Mutating a Nanobody Against a Blautia DUF2325 Protein

The target was a DUF2325 domain-containing protein from Blautia, and the sequence used may represent only one domain of it. The binding site lay mostly toward its C-terminal end, taking in a strand, the loop leading into it, parts of nearby helices and the tail of the chain.

Target sequence: MSIVIIIGGNERMVTRYENLCENYGCKAKVFVKEHGSIKKKMGCPDLLLMFTNTVSHKMVMNASQEAKRNKIPIVRIHRASTAALQSVLEDIKGGVIHA

Starting nanobody sequence: EVQLVESGGGLVQPGGSLRLSCAASGRSISSYTMAWFRQAPGQEREFVAGIFANGRLTLYADSVRGRFTNSRDNSKNTLYLQMNSLRAEDTAVYYCAADDSIDFVNDLATGEFDYWGQGTLVTVSS

Co-folded model of the target and the binder:
Amino acid sequence: MSIVIIIGGNERMVTRYENLCENYGCKAKVFVKEHGSIKKKMGCPDLLLMFTNTVSHKMVMNASQEAKRNKIPIVRIHRASTAALQSVLEDIKGGVIHA
Amino acid sequence: EVQLVESGGGLVQPGGSLRLSCAASGRSISSYTMAWFRQAPGQEREFVAGIFANGRLTLYADSVRGRFTNSRDNSKNTLYLQMNSLRAEDTAVYYCAADDSIDFVNDLATGEFDYWGQGTLVTVSS
Repeated sequence: MSIVIIIGGNERMVTRYENLCENYGCKAKVFVKEHGSIKKKMGCPDLLLMFTNTVSHKMVMNASQEAKRNKIPIVRIHRASTAALQSVLEDIKGGVIHA
Repeated sequence: EVQLVESGGGLVQPGGSLRLSCAASGRSISSYTMAWFRQAPGQEREFVAGIFANGRLTLYADSVRGRFTNSRDNSKNTLYLQMNSLRAEDTAVYYCAADDSIDFVNDLATGEFDYWGQGTLVTVSS
């Protein structure tokens, strides 16, 4: 099972994000807002997903710095929608990237 | 600074297999996002496969997914591309590339890689 960190999004949608990831065999850890040390809670995920339209500059910098330190790849998702998340998960689980 | 040397190219029949190697020296490949690109005569260079520095995420161009396998051996400091079910359209010079600042998946196929090998020719012809 893959472990995915999600940064941003809507707090009301956290369970939907988690359920969608589970449908693709992924366990999600969702951080909508900075509420403590994301560094300590991040663990060793396979991937970090960032909803760029919902994150502050500070959240982007902090999450990116931690991912870079641990060599964790980051996916930028423009809109915090379940459709956008599903499309990314399909591509990742399919092992494909569209240029 | 890393130096990359590809090998394993050659002539193969359609449906055949080849394994390309990209030997790295100077620095450990575990520090780099690495990728294979290819360029056929008269065509632009295109992304084939990439692997991020943590080794846990490998992604492919749609045209090769399911036929090619990208992998690495950190102990030999070498990246491999196993190419199966080869087709005439796979004929190209294959390049290994590395970069230590590409962390975004969105940039894997379109990113500017700092380090490149000289290439190895793969010809798929009956």

Residues are numbered sequentially along each chain, not by an antibody convention. All structures and effects were computed rather than measured, by comparing predicted models of the interface. Each mutant was made from, and judged against, the best design up to that point, called the reference.

In the starting design, the nanobody's CDR3 loop ran alongside the target strand from Ile74 to Arg76. CDR2 met the target's Asp46, Lys71 and Pro73, and joined neighboring framework residues in contacting the tail around Gly95 to Ile97.

Changing valine 105 to leucine, in CDR3, made predicted binding much weaker. Val105 had formed a backbone hydrogen bond with the target's Ile74 while its side chain rested against Ile74 and Val75. The mutant could not be placed reliably on the target. Valine is compact and favors extended backbone, so the longer leucine may have fitted this strand pairing poorly.

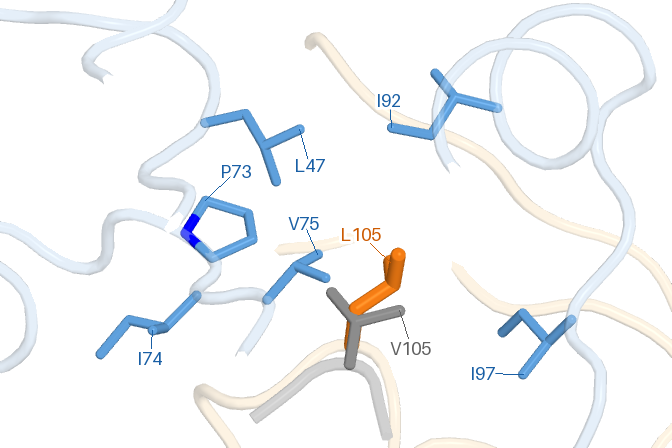
Valine 105 to leucine near target Ile74, Val75 and Ile97, with the old side chain in gray, the new one in orange and target residues in blue. Dashes in these pictures mark polar contacts in a single prediction; the text goes by what most predictions agree on, which may be fewer bonds.

With leucine 59 to lysine, in CDR2, predicted affinity was far lower. Leu59 had lain against the target's Ile92, Gly95 and Ile97, and no dependable binding arrangement emerged for the lysine. This patch is nonpolar and presumably offered nothing to compensate a charged amine for the loss of surrounding water.

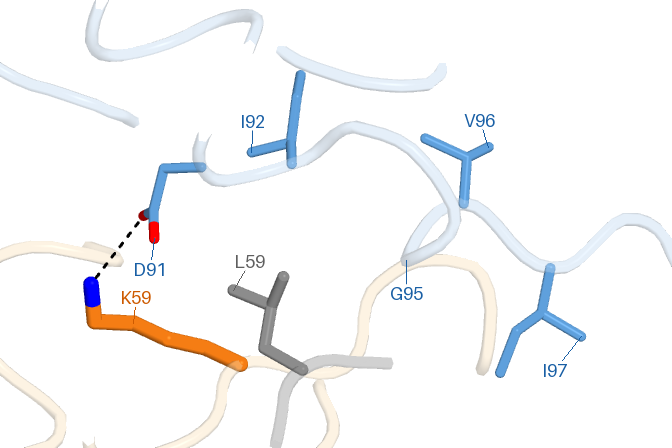
Leucine 59 to lysine, with target Ile92, Gly95 and Ile97.

The CDR3 mutation phenylalanine 104 to alanine was predicted to impair binding severely. The ring had covered the target's Ile74 and Arg76, and without it the nanobody's position became uncertain. An aromatic ring can shield a hydrophobic side chain and lie flat against an arginine, and alanine's methyl group was probably too small to do either.

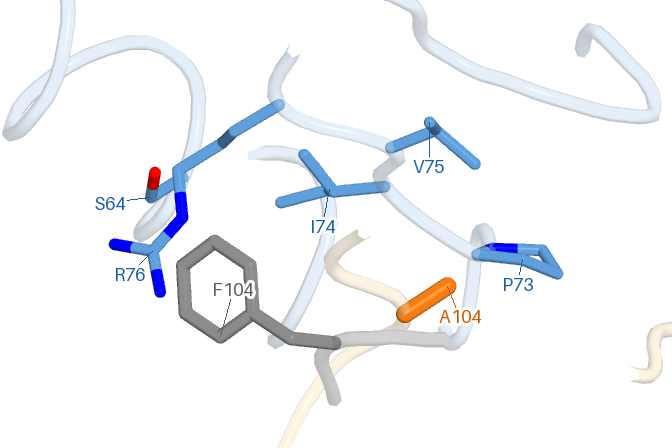
Phenylalanine 104 to alanine beside target Ile74 and Arg76.

Mutating asparagine 54 to aspartate, in CDR2, gave a design expected to be a much weaker binder. Asn54 had touched the target's Lys71 and hydrogen-bonded to its backbone, whereas the mutant yielded no trustworthy complex. The two side chains have nearly the same shape, but aspartate cannot donate a hydrogen bond, and its charge may have been unwelcome near the target's Asp46.

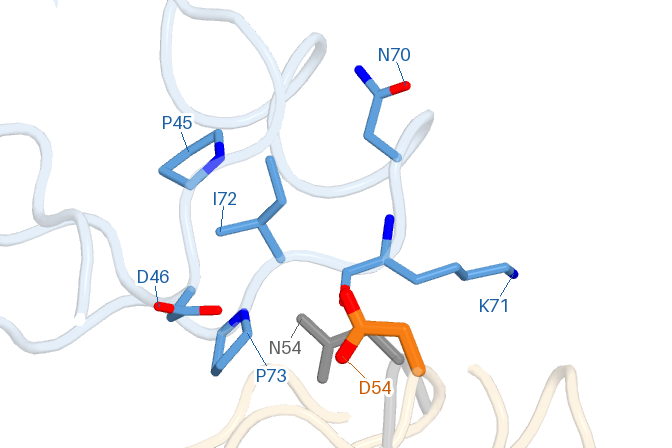
Asparagine 54 to aspartate, laid onto the earlier design's pose, with target Asp46 and Lys71.

Next door in CDR2, the alanine 53 to threonine mutant ranked lower than the reference. Alanine had sat against the target's Lys71, but threonine only grazed it. A larger side chain thus gave less contact, suggesting that the branched residue did not suit this part of the loop.

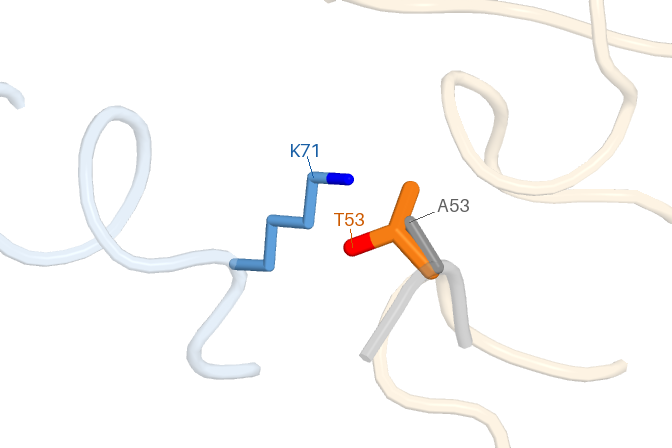
Alanine 53 to threonine next to target Lys71.

Predicted binding was far weaker after the mutation leucine 59 to isoleucine. Leucine's fit against the target's Ile92, Gly95 and Ile97 gave way to a complex too uncertain to interpret. Because the two residues are isomers and similarly hydrophobic, the likely cause was shape: isoleucine branches closer to the backbone.

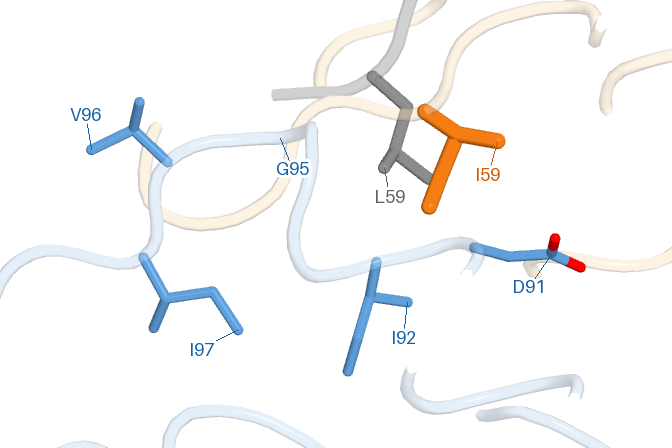
Leucine 59 to isoleucine, with target Ile92, Gly95 and Ile97.

For leucine 59 to tyrosine, predicted affinity was also much lower. The nanobody again had no well-defined position on the target. A rigid ring tipped with a hydroxyl group may have been too long for the space that leucine filled between the target's Ile92 and Ile97.

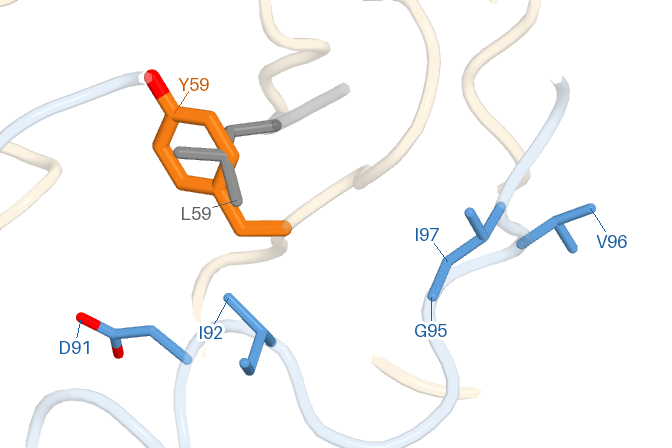
Leucine 59 to tyrosine, with target Asp91, Ile92 and Ile97.

Changing phenylalanine 52 to leucine, in CDR2, was predicted to impair binding greatly. Phe52 had rested on the target's Pro73, and the leucine mutant could not be docked convincingly. Proline rings stack well on aromatic faces, and leucine, although hydrophobic, has no such flat surface to offer.

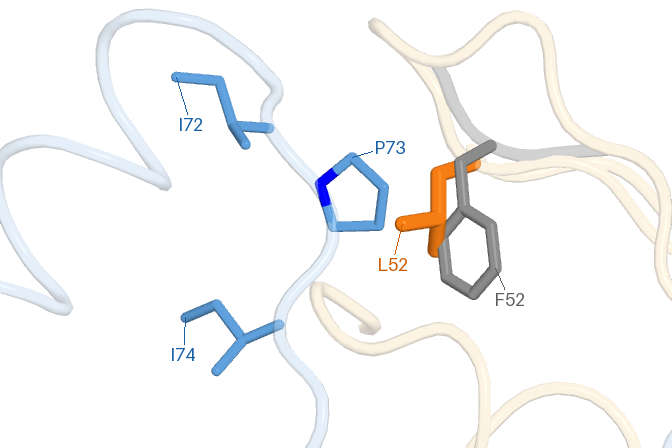
Phenylalanine 52 to leucine, laid onto the earlier design's pose, with target Pro73.

In CDR3, leucine 108 to isoleucine produced a mutant that ranked far lower. Leu108 had contacted the target's Ile97, but the mutant's model was too doubtful to show what replaced that contact. The shifted branch might have disturbed either the fit to the tail or the conformation of CDR3 itself.

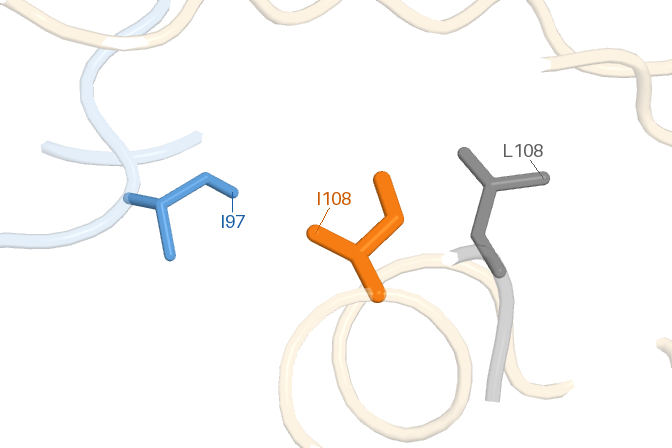
Leucine 108 to isoleucine beside target Ile97.

With aspartate 103 to valine, also in CDR3, predicted affinity was higher. Asp103 had made a salt bridge with the target's Lys68 and a backbone hydrogen bond with Ile74. Valine gave up the salt bridge, kept the backbone bond and the contact with Lys68, and added side-chain contact with Ile74. Exposed salt bridges often contribute little, so a nonpolar, strand-favoring residue was plausibly worth more here.

The surroundings adjusted too. The nanobody's Ser31 and Asp100 gained backbone hydrogen bonds to the target's Lys71, while its Asn54 left Lys71 and bonded to the backbone of Asp46. The nanobody's Asn106 stopped resting against the target's Arg76. This mutant became the reference, and Val103 was carried forward.

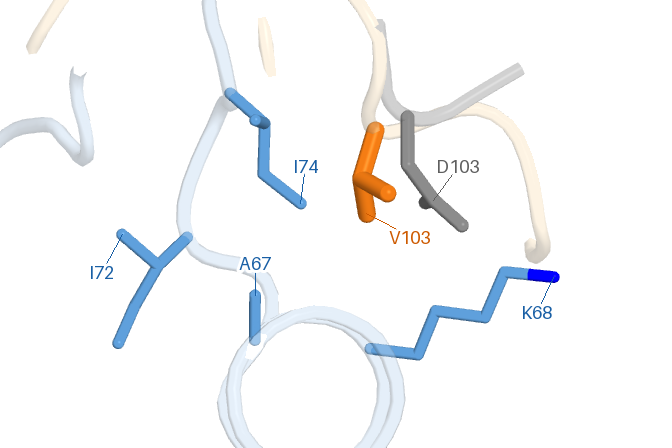
Aspartate 103 to valine, with target Lys68 and Ile74.

On this new background, valine 105 to isoleucine made predicted binding much weaker. Both residues formed the backbone hydrogen bond with the target's Ile74 and touched Ile74, Val75 and Ile97, so the contacts did not explain the loss. Since isoleucine shares valine's preference for strands, limited room would account better than backbone preference for both this result and the earlier one with leucine.

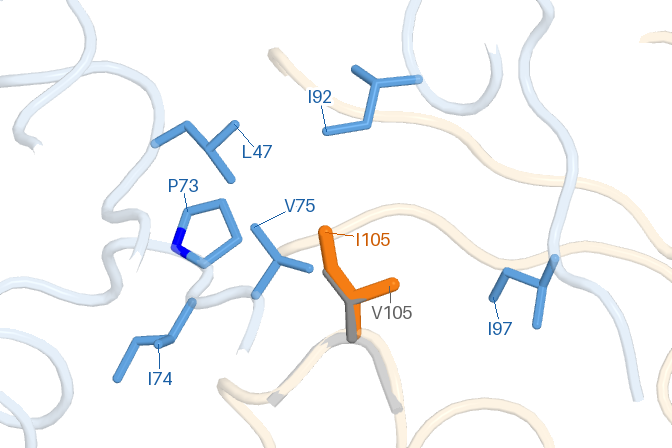
Valine 105 to isoleucine among target Ile74, Val75 and Ile97.

The phenylalanine 52 to methionine mutant was expected to be a far weaker binder. With the ring that had lain on the target's Pro73 removed, no reliable complex was obtained. Neither flexible methionine nor branched leucine could stand in for phenylalanine, which pointed to a need for the aromatic face.

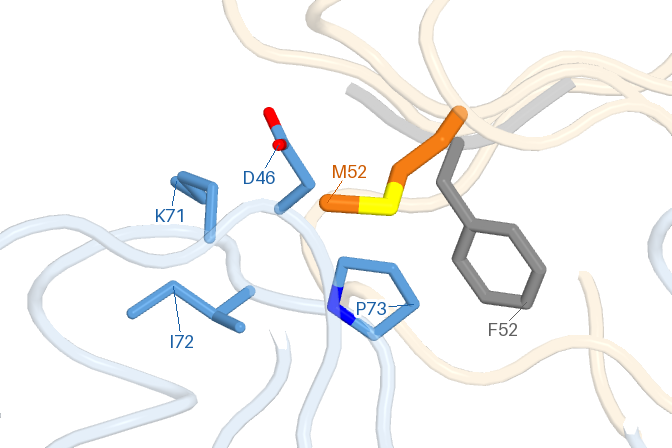
Phenylalanine 52 to methionine, laid onto the earlier design's pose, near target Pro73.

Mutating alanine 109 to aspartate, in CDR3, lowered predicted affinity sharply. In the reference, Ala109 only brushed the target's Ile97, yet the mutation left the whole binding arrangement in doubt. There was little contact to lose, so the cost probably came from bringing a negative charge up to a hydrophobic part of the tail.

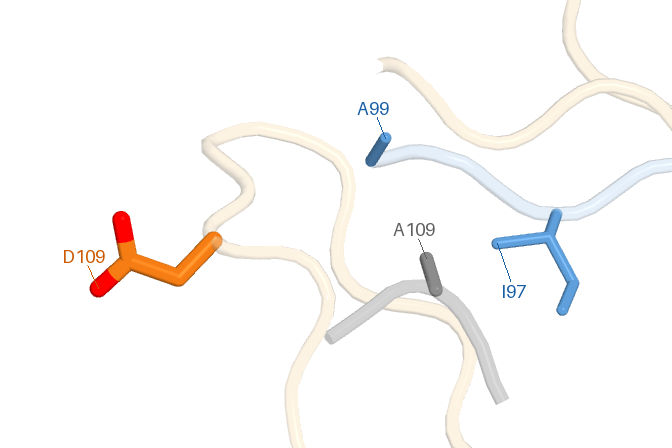
Alanine 109 to aspartate, laid onto the earlier design's pose, with target Ile97 and Ala99.

Alanine 53 to glycine was predicted to improve binding. Glycine kept only a faint contact with the target's Lys71, on which alanine had rested, but other residues closed in. The nanobody's Asn54 regained contact with Lys71 and formed a backbone-to-backbone hydrogen bond with it, and its Ser31 exchanged a hydrogen bond to that lysine for a packing contact. Removing the methyl group may have given the loop the room or flexibility to settle closer. The mutant became the reference, now carrying Gly53 and Val103.

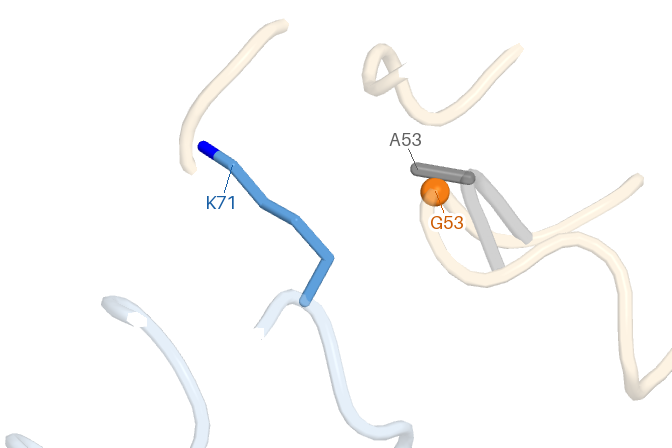
Alanine 53 to glycine next to target Lys71.

After the mutation alanine 109 to isoleucine, predicted binding was stronger. Alanine had made no consistent contact in this reference, whereas isoleucine reached the target's Ile97. The nanobody's Leu57 and Leu59 also gained contact with the target's Ile92. The longer nonpolar side chain appeared to extend the hydrophobic cluster around the tail, a reading that also fitted the poor result with aspartate. Ile109 joined Gly53 and Val103 in the reference.

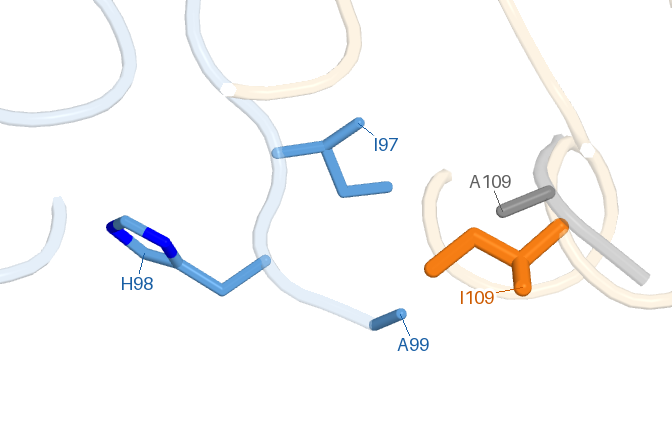
Alanine 109 to isoleucine, with target Ile97, His98 and Ala99.

When asparagine 54 to aspartate was tried on this background, the mutant ranked lower. Asn54 had hydrogen-bonded to the backbones of the target's Asp46 and Lys71 and rested against Lys71. Aspartate held no lasting contact, and a new bond from the nanobody's Arg56 to the backbone of the target's Pro45 did not make up the difference. As before, the loss of a hydrogen-bond donor and repulsion from Asp46 were plausible causes.

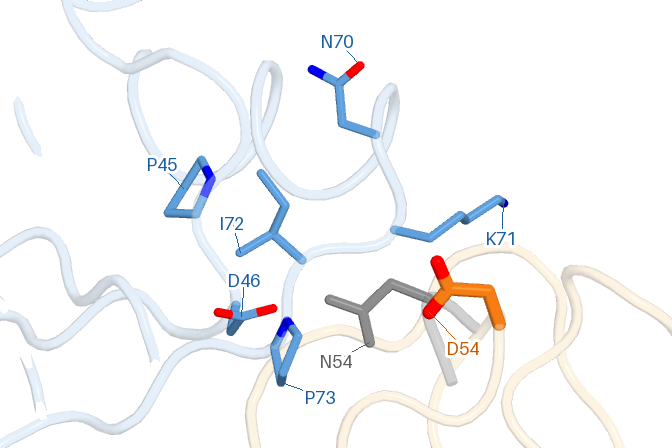
Asparagine 54 to aspartate, with target Pro45, Asp46 and Lys71.

Leucine 59 to tyrosine, likewise repeated, was predicted to impair binding severely. Tyrosine touched the target's Asp91 in place of Ile92, Gly95 and Ile97. The nanobody's Tyr60 lost its backbone hydrogen bonds to Gly95 and Ile97, and its Phe47 lost contact with Ile97. Its Thr58 and Arg56 instead paired with the backbones of the target's Val96 and His98, respectively. The ring seemed to have pushed the tail into a different, less favorable alignment.

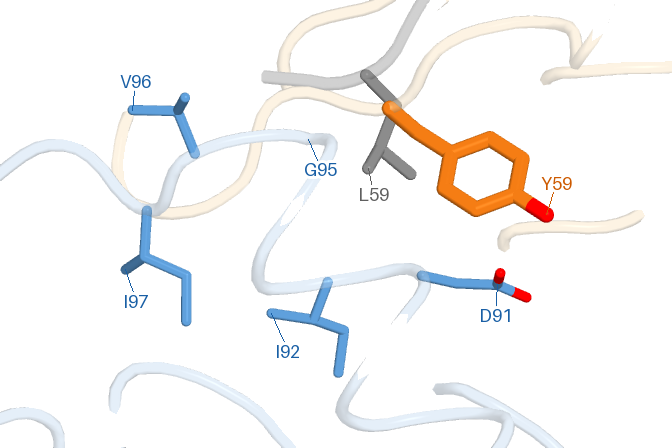
Leucine 59 to tyrosine, with target Asp91, Ile92, Gly95 and Ile97.

Changing glycine 53 to arginine gave much lower predicted affinity. Gly53 had only skimmed the target's Lys71, and with arginine there the nanobody's placement became unreliable. The new side chain brought bulk where smaller residues had fared better, and positive charge near the target's Lys68 and Lys71; either could have been responsible.

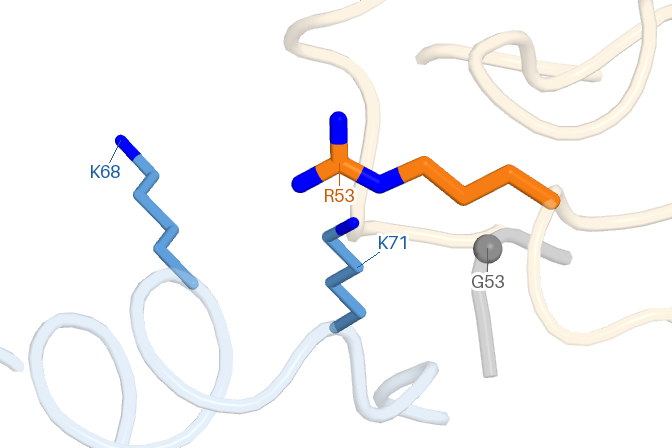
Glycine 53 to arginine near target Lys68 and Lys71.

The best design overall therefore combined alanine 53 to glycine, aspartate 103 to valine and alanine 109 to isoleucine. It ranked far higher than the starting nanobody, and its interface was modelled with confidence.

Final nanobody sequence: EVQLVESGGGLVQPGGSLRLSCAASGRSISSYTMAWFRQAPGQEREFVAGIFGNGRLTLYADSVRGRFTNSRDNSKNTLYLQMNSLRAEDTAVYYCAADDSIVFVNDLITGEFDYWGQGTLVTVSS

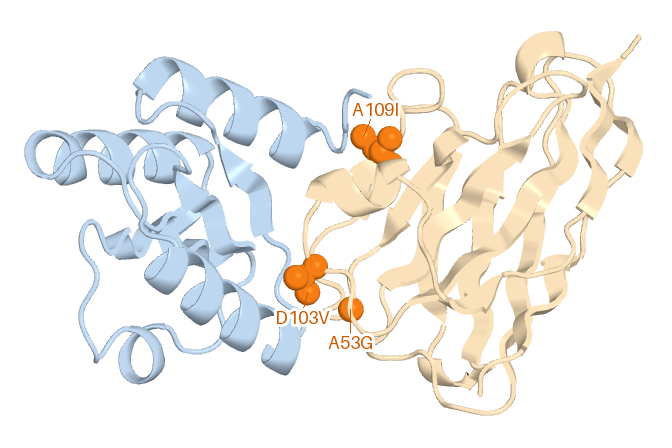
The whole final complex, with the target in pale blue, the nanobody in pale orange and the side chains that differ from the start as orange spheres.

Taken together, the predictions favored a binder that paired its backbone with the target's strand and tail and covered both with closely fitting nonpolar side chains. Along the strand, they favored valine at nanobody positions 103 and 105, both backbone-bonded to the target's Ile74, with phenylalanine at 104 over Ile74 and Arg76. At the tail, they favored leucine at 59 and isoleucine at 109 against the target's Ile97, with the backbone of the nanobody's Tyr60 bonded to Gly95 and Ile97. At the target's Lys71 and Pro73 loop, they favored an aromatic ring at nanobody position 52, glycine at 53 and a neutral, hydrogen-bonding asparagine at 54.

The predictions disfavored charge at nanobody positions 54, 59 and 109, bulk at 53 and 59, and removal of the rings at 52 and 104. They also disfavored seemingly conservative exchanges among valine, leucine and isoleucine at 59, 105 and 108, suggesting that this target wanted a particular shape from each side chain as well as hydrophobicity.